Q: The target is a Sel1 repeat protein from Gammaproteobacteria.

Target sequence: MSGWRVFLGIGVFSLPLTLSAQSSEFAYTEQLDSDNRMKCLYGYFAEKTGDHDFAVAILEDCIARWNDVYSMLLLAQIHENGVYSAPNPVRSTALMKQGAQLNDEAGYSRLARYHYGKALYEGFGIAVDKSKGKKYLRMAAHEGVEAACEYLEQNDETC

Starting minibinder: DVDRELDRIVDEVENPENKEALKQIVKILKEYRKNGGRFTYKQFAELLKLMEKAAPESDKIYRLFQIAQPPDFASPGFLENKVERQ

Predicted structure:
């Protein structure tokens, strides 16, 4: 018996109807409550098909449950571009910092190290720290992220 | 070799129906990679059907998708190449 139930008559103007009419072809919202880690892939699918709010909800849940680095990369990109809201560089870089400290089986943590390294080097959503930025970029380059070595060379740094 | 690793994961599947579904998923993923990380609507719809069919292999399906992403995954502009729904 919460105060928000008193407002149901106002809040039912369209959202519940649109949710109940969700595509039977793409059942993304059925995945939100799943305990199956494959649901994180539906965050990618939802974003690719324009379902931004669902994409964010799934990706956040996957990060909270599993420290899913694939989801961290996607969510960081969403925050960098500012889909539905202004860009959030601080949140984007925080996700890359989190992913950079992991070693996921698929190796996406190496891409997180690359992006975190760039963010430190240029001050994207974090205070500039070129020394630490170069460290992360070199780690990523040595782990096979060729773009990290290219970035270093473009900035007159050695890999 | 990404293509070889995709095939190796499929070879680990024992159930013949699930293995066949994963072979078809890998075929789509190889085309996705060649097309710069883009799905046609037809490919995307078929992919979702195959994933439901082979749901017992969900861990392998997720790993296949992660391996199949192009090197510029999550770079600026990558998420903007949408698959259109209606």
């Amino acid at each position: 018996m919460s105060g928000w139930r008193v407002f149901l008559g106002i809040g039912v103007f369209s959202l519940p109807l649109t949710l109940s009419a969700q595509s039977s072809e793409f059942a993304y919202t059925e995945q939100l409550d799943s305990d199956n880690r494959m649901k994180c892939l539906y965050g990618y699918f939802a974003e690719k098909t324009g379902d931004h709010d669902f994409a964010v909800a799934i990706l956040e849940d996957c990060i909270a449950r599993w420290n899913d680095v694939y989801s961290m990369l996607l969510l960081a990109q969403i925050h960098e571009n500012g889909v539905y809201s202004a860009p959030n560089p601080v949140r984007s870089t925080a996700l890359m910092k989190q992913g950079a400290q992991l070693n996921d089986e698929a190796g996406y943590s190496r891409l997180a190290r690359y992006h975190y390294g760039k963010a430190l080097y240029e001050g994207f959503g974090i205070a500039v720290d070129k020394s630490k930025g170069k460290k992360y970029l070199r780690m990523a380059a040595h782990e096979g992220v060729e773009a990290a070595c290219e970035y270093l060379e473009q900035n007159d740094e050695t890999c | 070799d990404v293509d070889r690793e995709l095939d190796r994961i499929v070879d680990e599947v024992e159930n013949p129906e699930n293995k066949e579904a994963l072979k078809q998923i890998v075929k789509i993923l190889k085309e996705y990679r060649k097309n710069g990380g883009r799905f046609t609507y037809k490919q995307f719809a078929e992919l979702l059907k195959l994933m439901e069919k082979a749901a017992p292999e969900s861990d392998k399906i997720y790993r296949l998708f992660q391996i199949a992403q192009p090197p510029d995954f999550a770079s600026p502009g990558f998420l903007e190449n949408k698959v259109e729904r209606q």

A: Every structure and every effect on binding discussed here is a computed prediction, not a measurement.

Q: I'm thinking about V83I. The binder's V83, in a loop, touches target T49 and shares a backbone hydrogen bond with target K48. Is it worth it?

A: Probably not; binding is predicted to fall sharply. Isoleucine keeps the hydrogen bond but leans on K48 instead of T49. The binder shifts, and its F44 leaves target F26 and Y28, so one extra carbon may be enough to unsettle this arrangement.

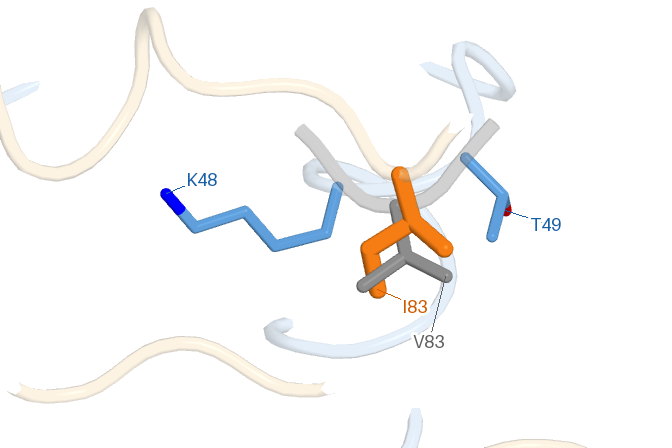
Binder mutation V83I is shown with the old side chain gray, the new one orange, and target K48 and T49 blue. Each close-up shows one of several predicted models, with close polar atoms joined by dashes; some don't hold up in repeat predictions, and the text doesn't count them.

Q: The binder's loop residue N81 makes a backbone hydrogen bond with target K48. Does N81G undermine what the starting design does well?

A: Yes, it is predicted to weaken binding. Glycine holds no steady contact, the pose moves, and binder A74 and S75 lose target L73 and Q77. Its flexibility may loosen the loop.

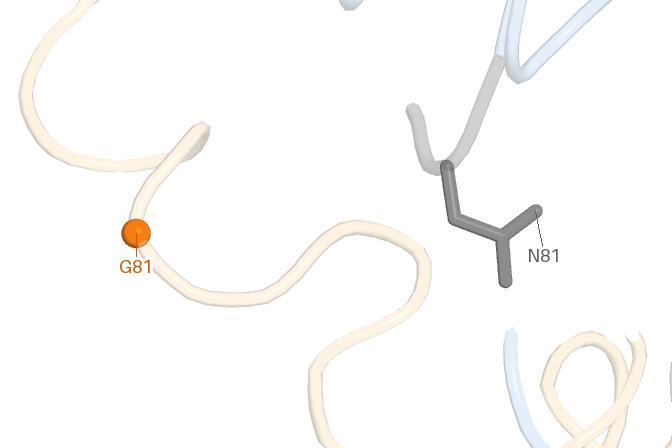
Binder mutation N81G is shown with the old binder laid onto the new pose.

Q: Would you expect P76L to destabilise the complex? This binder loop proline only grazes target Q77 and E80.

A: Yes, the complex is predicted to be much less stable. Leucine merely brushes target H115, and the shifted binder loses the hydrogen bond from its Y41 to target E25. Proline restricts the backbone, so it probably matters for loop shape more than for contact.

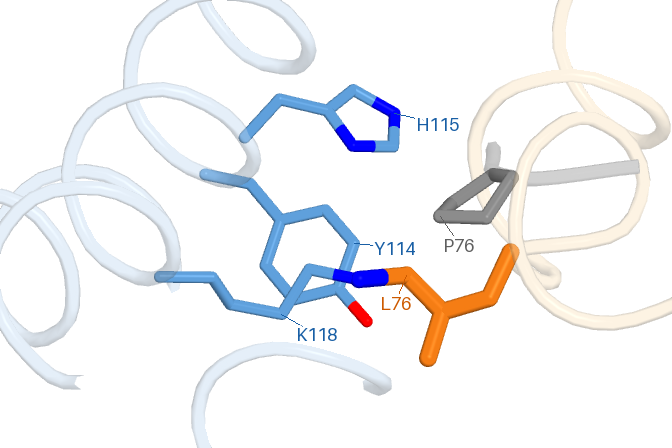
Binder mutation P76L appears near target Y114, H115 and K118, with the old binder laid onto the new pose.

Q: Y62, in the binder's fourth helix, lies against target R37, M38, C40, L41, D68 and Y70, and hydrogen bonds to D68. Is Y62N worth trying?

A: Probably not; a large drop in binding is predicted, and no reliable bound arrangement emerges. Asparagine can form hydrogen bonds, but is presumably too small to replace the ring's broad contact.

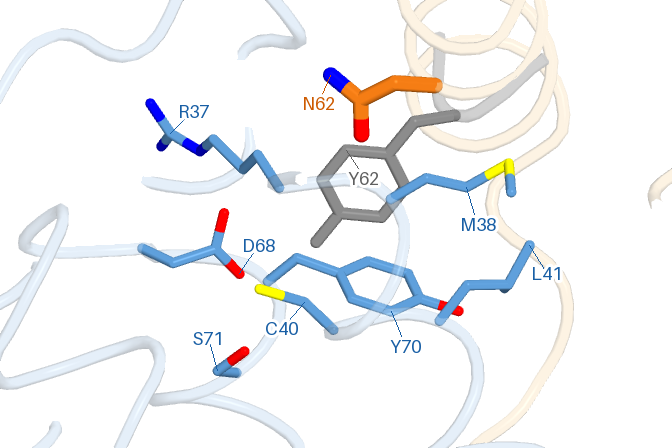
Binder variant Y62N is laid onto the earlier pose among target R37, M38, C40, L41, D68 and Y70.

Q: Back at binder V83, beside target K48 and T49, does V83Y undermine the design?

A: Yes, predicted binding suffers badly. Tyrosine rests against K48, but the backbone hydrogen bond and the T49 contact vanish as the pose shifts. As with isoleucine, extra bulk seems hard to accommodate in the otherwise unchanged binder.

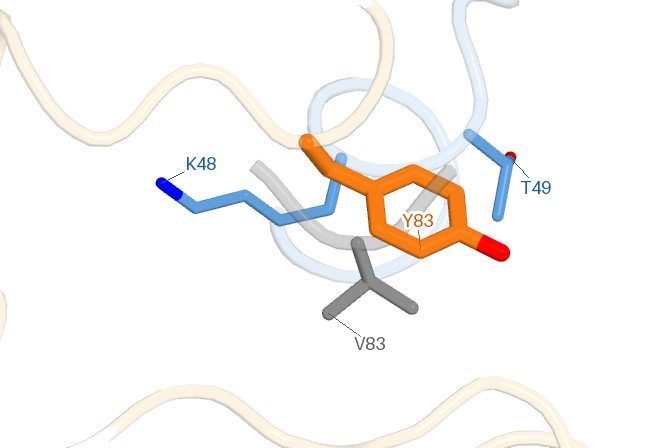
Binder mutation V83Y appears beside target K48 and T49, with the old binder laid onto the new pose.

Q: Would Y41I, L79V and N81W together destabilise the complex? Binder Y41, in the third helix, touches target E25 and F26. In the binder's loop, L79 contacts target Y44, E47, L74 and Q77, while N81 bonds to target K48.

A: Yes, severe destabilisation is expected. In the shifted pose, binder I41 has no steady partner, V79 only skims target K118, and W81 hardly reaches the target's own N81. Several attachments go at once, so no single mutation can take the blame.

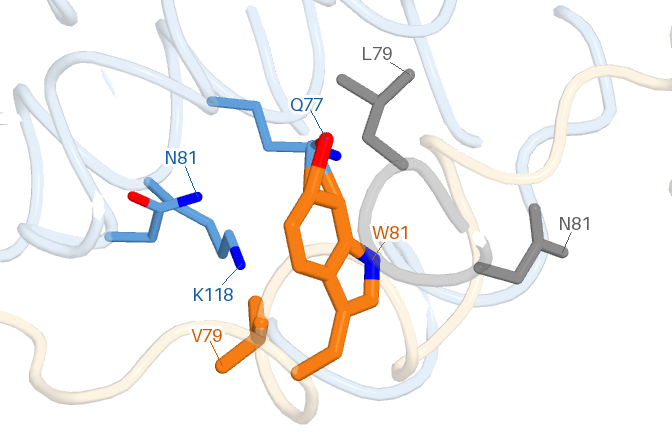
Binder mutations L79V and N81W appear with target Q77, N81 and K118, with the old binder laid onto the new pose.

Q: Is A74E worthwhile? This binder loop alanine sits against target L73.

A: Probably not; binding is predicted to fall. Glutamate meets target L111 instead, the pose changes, and binder S75 loses its backbone hydrogen bond with target Q77. A charged group may be poorly suited to these leucines.

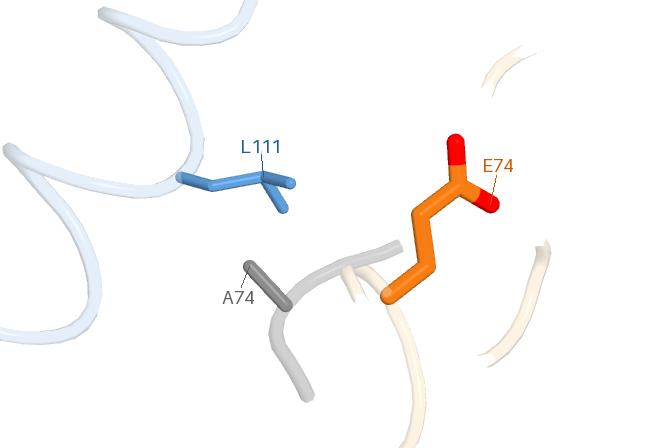
Binder mutation A74E appears beside target L111, with the old binder laid onto the new pose.

Q: Q66, in the binder's fourth helix, touches target Y70, A106 and Y108, with a backbone hydrogen bond to Y108. Does Q66P undermine that?

A: Yes, weaker binding is predicted. Proline still touches A106 and Y108 but gives up Y70 and the hydrogen bond. Lacking a backbone amide hydrogen, it may distort the helix here.

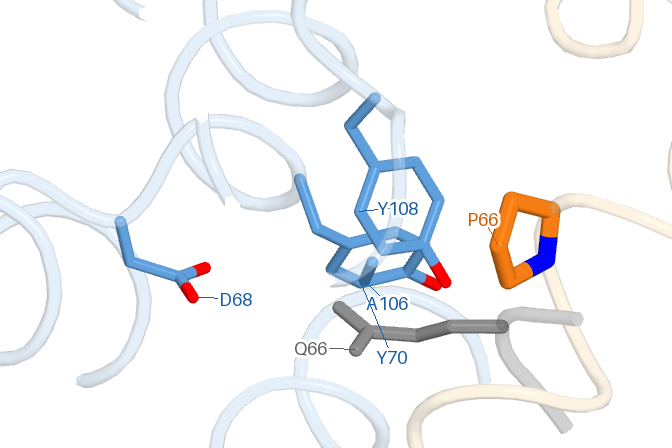
Binder mutation Q66P is shown with target D68, Y70, A106 and Y108.

Q: Would you expect A45I to destabilise the complex? The alanine, in the binder's third helix, scarcely reaches target F26.

A: Yes, the modelled complex is far less stable. Isoleucine does reach F26, but the binder moves and its Y41 and F44 both lose that residue. The new contact seems to come at the expense of existing ones. The starting sequence remains the best design so far.

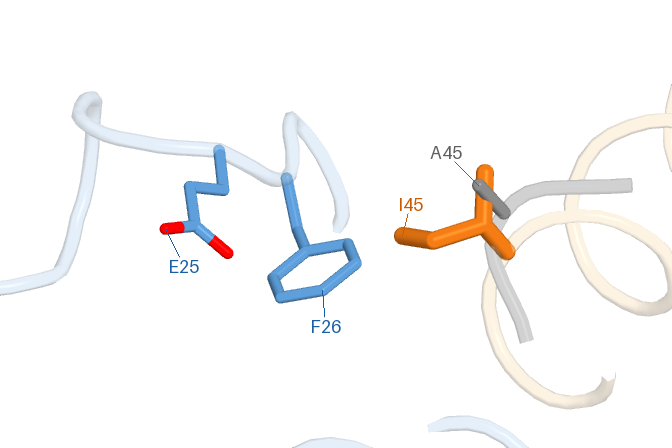
Binder mutation A45I is shown with target E25 and F26.

Q: What about Q66T, P70V and V83I together? Binder Q66 contacts target Y70, A106 and Y108, binder P70 is a loop residue with no steady partner, and binder V83 meets target K48 and T49. Worth it?

A: Probably, yes. A gain in binding is predicted, and this variant becomes the best design so far. Binder T66 keeps the backbone hydrogen bond with target Y108 and also bonds to it through the side chain. Binder V70 settles against target Y44, and binder I83 holds target K48.

Added hydrogen bonding and nonpolar contact could explain the gain, but no mutation can be credited separately. V83I alone is unfavourable, so the others may either offset it or change how it fits.

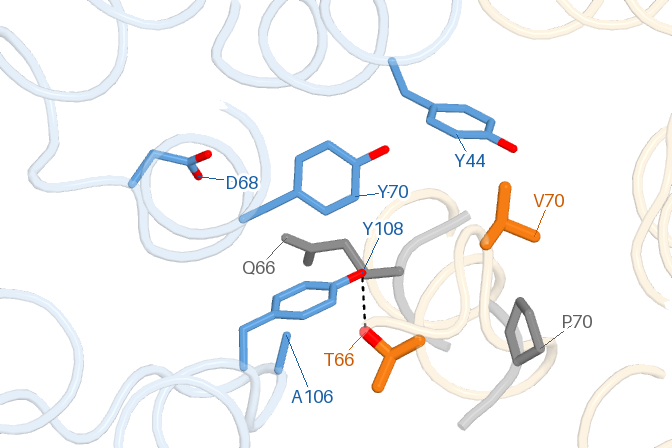
Binder mutations Q66T and P70V are shown with target Y44, D68, Y70, A106 and Y108.

Q: Does adding E52D undermine that design? E52, in the binder's third helix, only brushes target Q31, M38 and Y42.

A: No, predicted binding keeps pace, though the mutation is not carried forward. Aspartate still grazes Q31 and Y42. Shortening a peripheral side chain while keeping its charge probably changes little.

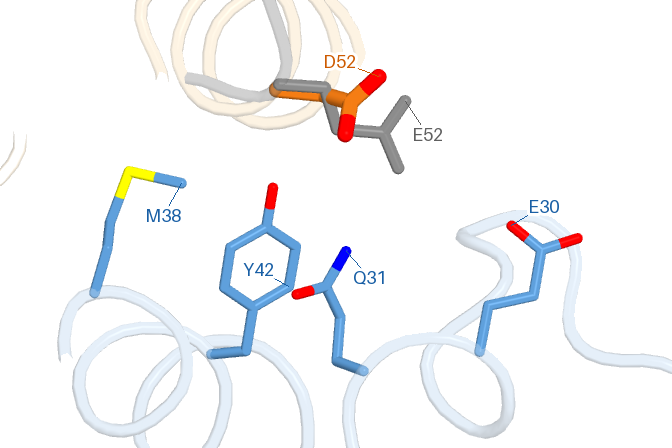
Binder mutation E52D is shown with target E30, Q31, M38 and Y42.

Q: The binder's loop residue F73 now lies against target Y70, L73, L74, Y108 and L111, with a backbone hydrogen bond to target H115. Would F73Y destabilise the complex?

A: Yes, a large loss of stability is predicted. Tyrosine keeps most of those neighbours and hydrogen bonds to the backbone of target Y70, but the H115 bond goes, as does the side-chain bond from binder T66 to target Y108. Making room for the hydroxyl may pull the loop out of alignment.

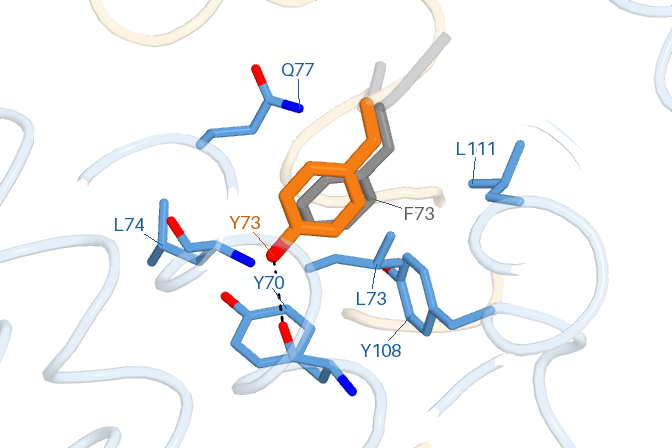
Binder mutation F73Y is shown with target Y70, L73, L74, Q77, Y108 and L111.

Q: Is combining E52L, Y62Q and F65L worth it? Binder E52 hardly meets the target, while in the fourth helix Y62 now touches target L41, and F65 touches target L41 and F45.

A: Probably not; predicted binding falls steeply, and the binder cannot be placed with confidence. Removing the aromatic rings beside L41 is a plausible cause, consistent with Y62N, but the mutations' effects cannot be separated.

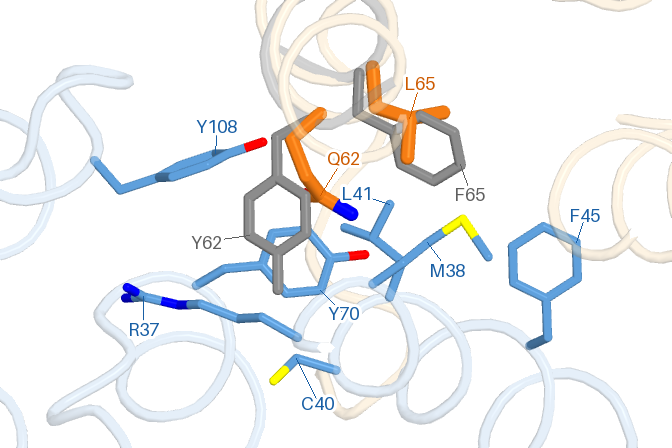
Binder mutations Y62Q and F65L are laid onto the earlier pose near target R37, M38, C40, L41 and F45.

Q: Do F44Y, Y62D and F65I undermine the best design so far? F44, in the binder's third helix, contacts target Y44, F45, K48 and T49, while binder Y62 and F65 cover target L41.

A: Yes, they are predicted to undermine it severely. Again there is no trustworthy pose to read contacts from. Losing binder Y62 might be enough, so this says little about F44Y or F65I alone.

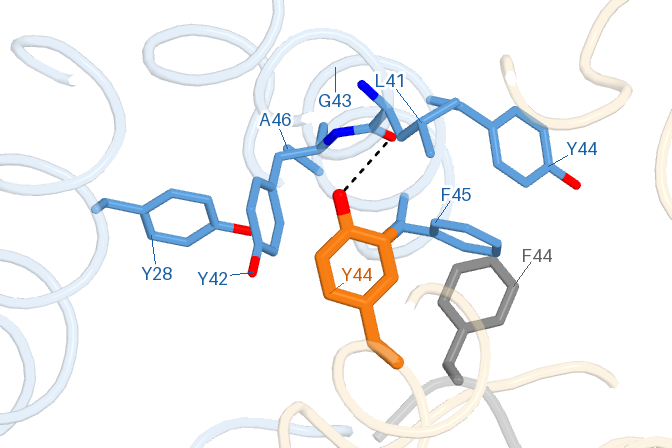
Binder mutation F44Y is shown with target residues including Y28, L41, Y42, Y44 and F45.

Q: Would you expect S58G to destabilise the complex? The serine, in the binder's fourth helix, rests against target M38.

A: No, the complex is predicted to be stabilised, and the mutation is kept. Glycine only skims target N36 and M38, but new backbone hydrogen bonds join binder A55 to target N36 and binder V70 to target Y70. Removing the side chain may let the neighbouring backbone settle more favourably.

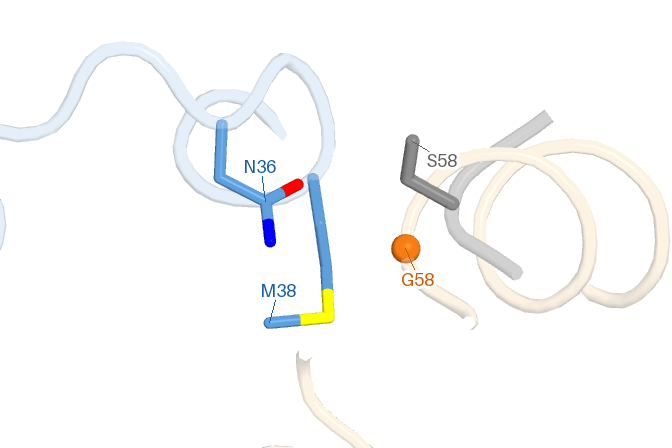
Binder mutation S58G is shown with target N36 and M38.

Q: With S58G in place, does F73A undermine the design? The binder's ring still contacts target Y70, L73, L74, Y108 and L111, and its backbone bonds to target H115.

A: No, it builds on it, with stronger binding predicted, and is carried forward. Alanine retains L73, Y108 and the H115 bond, while binder Y62 gains a hydrogen bond to target R37 and contact with target C40. The gain comes even though binder E5 approaches the similarly charged target E105. Since tyrosine hurts and alanine helps, this site may be crowded, with backbone placement mattering more than the ring.

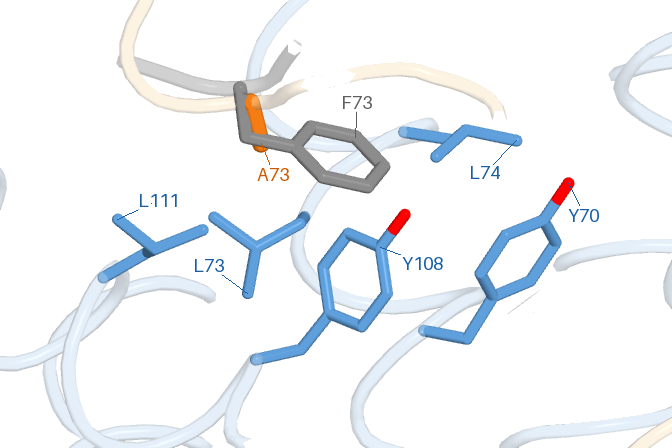
Binder mutation F73A is shown with target Y70, L73, L74, Y108 and L111.

Q: Which design is best overall?

A: The one carrying S58G, Q66T, P70V, F73A and V83I. It is predicted to bind far better than the start, and its interface is modelled with confidence.

Final sequence: DVDRELDRIVDEVENPENKEALKQIVKILKEYRKNGGRFTYKQFAELLKLMEKAAPEGDKIYRLFTIAQVPDAASPGFLENKIERQ

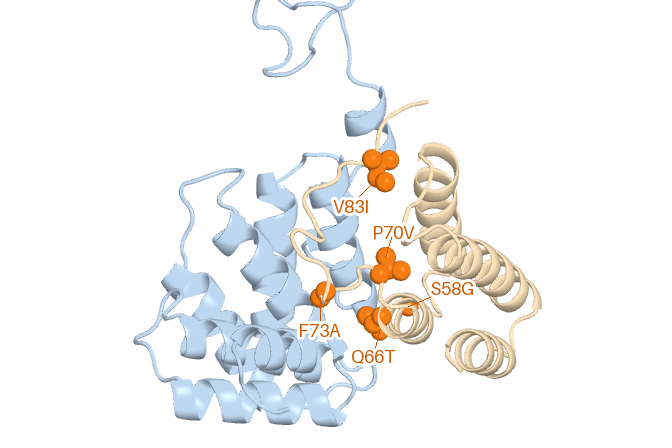
The final complex shows the target in pale blue and the binder in pale orange, with side chains that differ from the start as orange spheres.

Q: What does this target want from a binder?

A: The predictions favour large nonpolar side chains at binder F44, L48, M51 and F65, covering the patch formed by target M38, L41, Y42 and F45. Beside them, binder Y62 supplies both a ring and hydrogen bonds to target R37 and D68, and every variant replacing it loses a reliable pose. Salt bridges join binder R63 to target E105 and binder K82 to target E47.

Further along, they favour binder T66 and V70, supported only in combination with I83, against target Y108 and Y44. Binder L79 provides nonpolar contact around target Y44 and L74. Small residues suit binder positions 58 and 73, apparently leaving room for backbone hydrogen bonds near target N36 and H115, while the binder's tail holds target K48 through its backbone.

In the binder, they argue against tyrosine at 73, glutamate at 74, proline at 66, leucine in place of P76 and glycine at 81. Added bulk at 45 or 83 is also disfavoured when introduced alone, where the new contact comes with a shifted pose and losses elsewhere.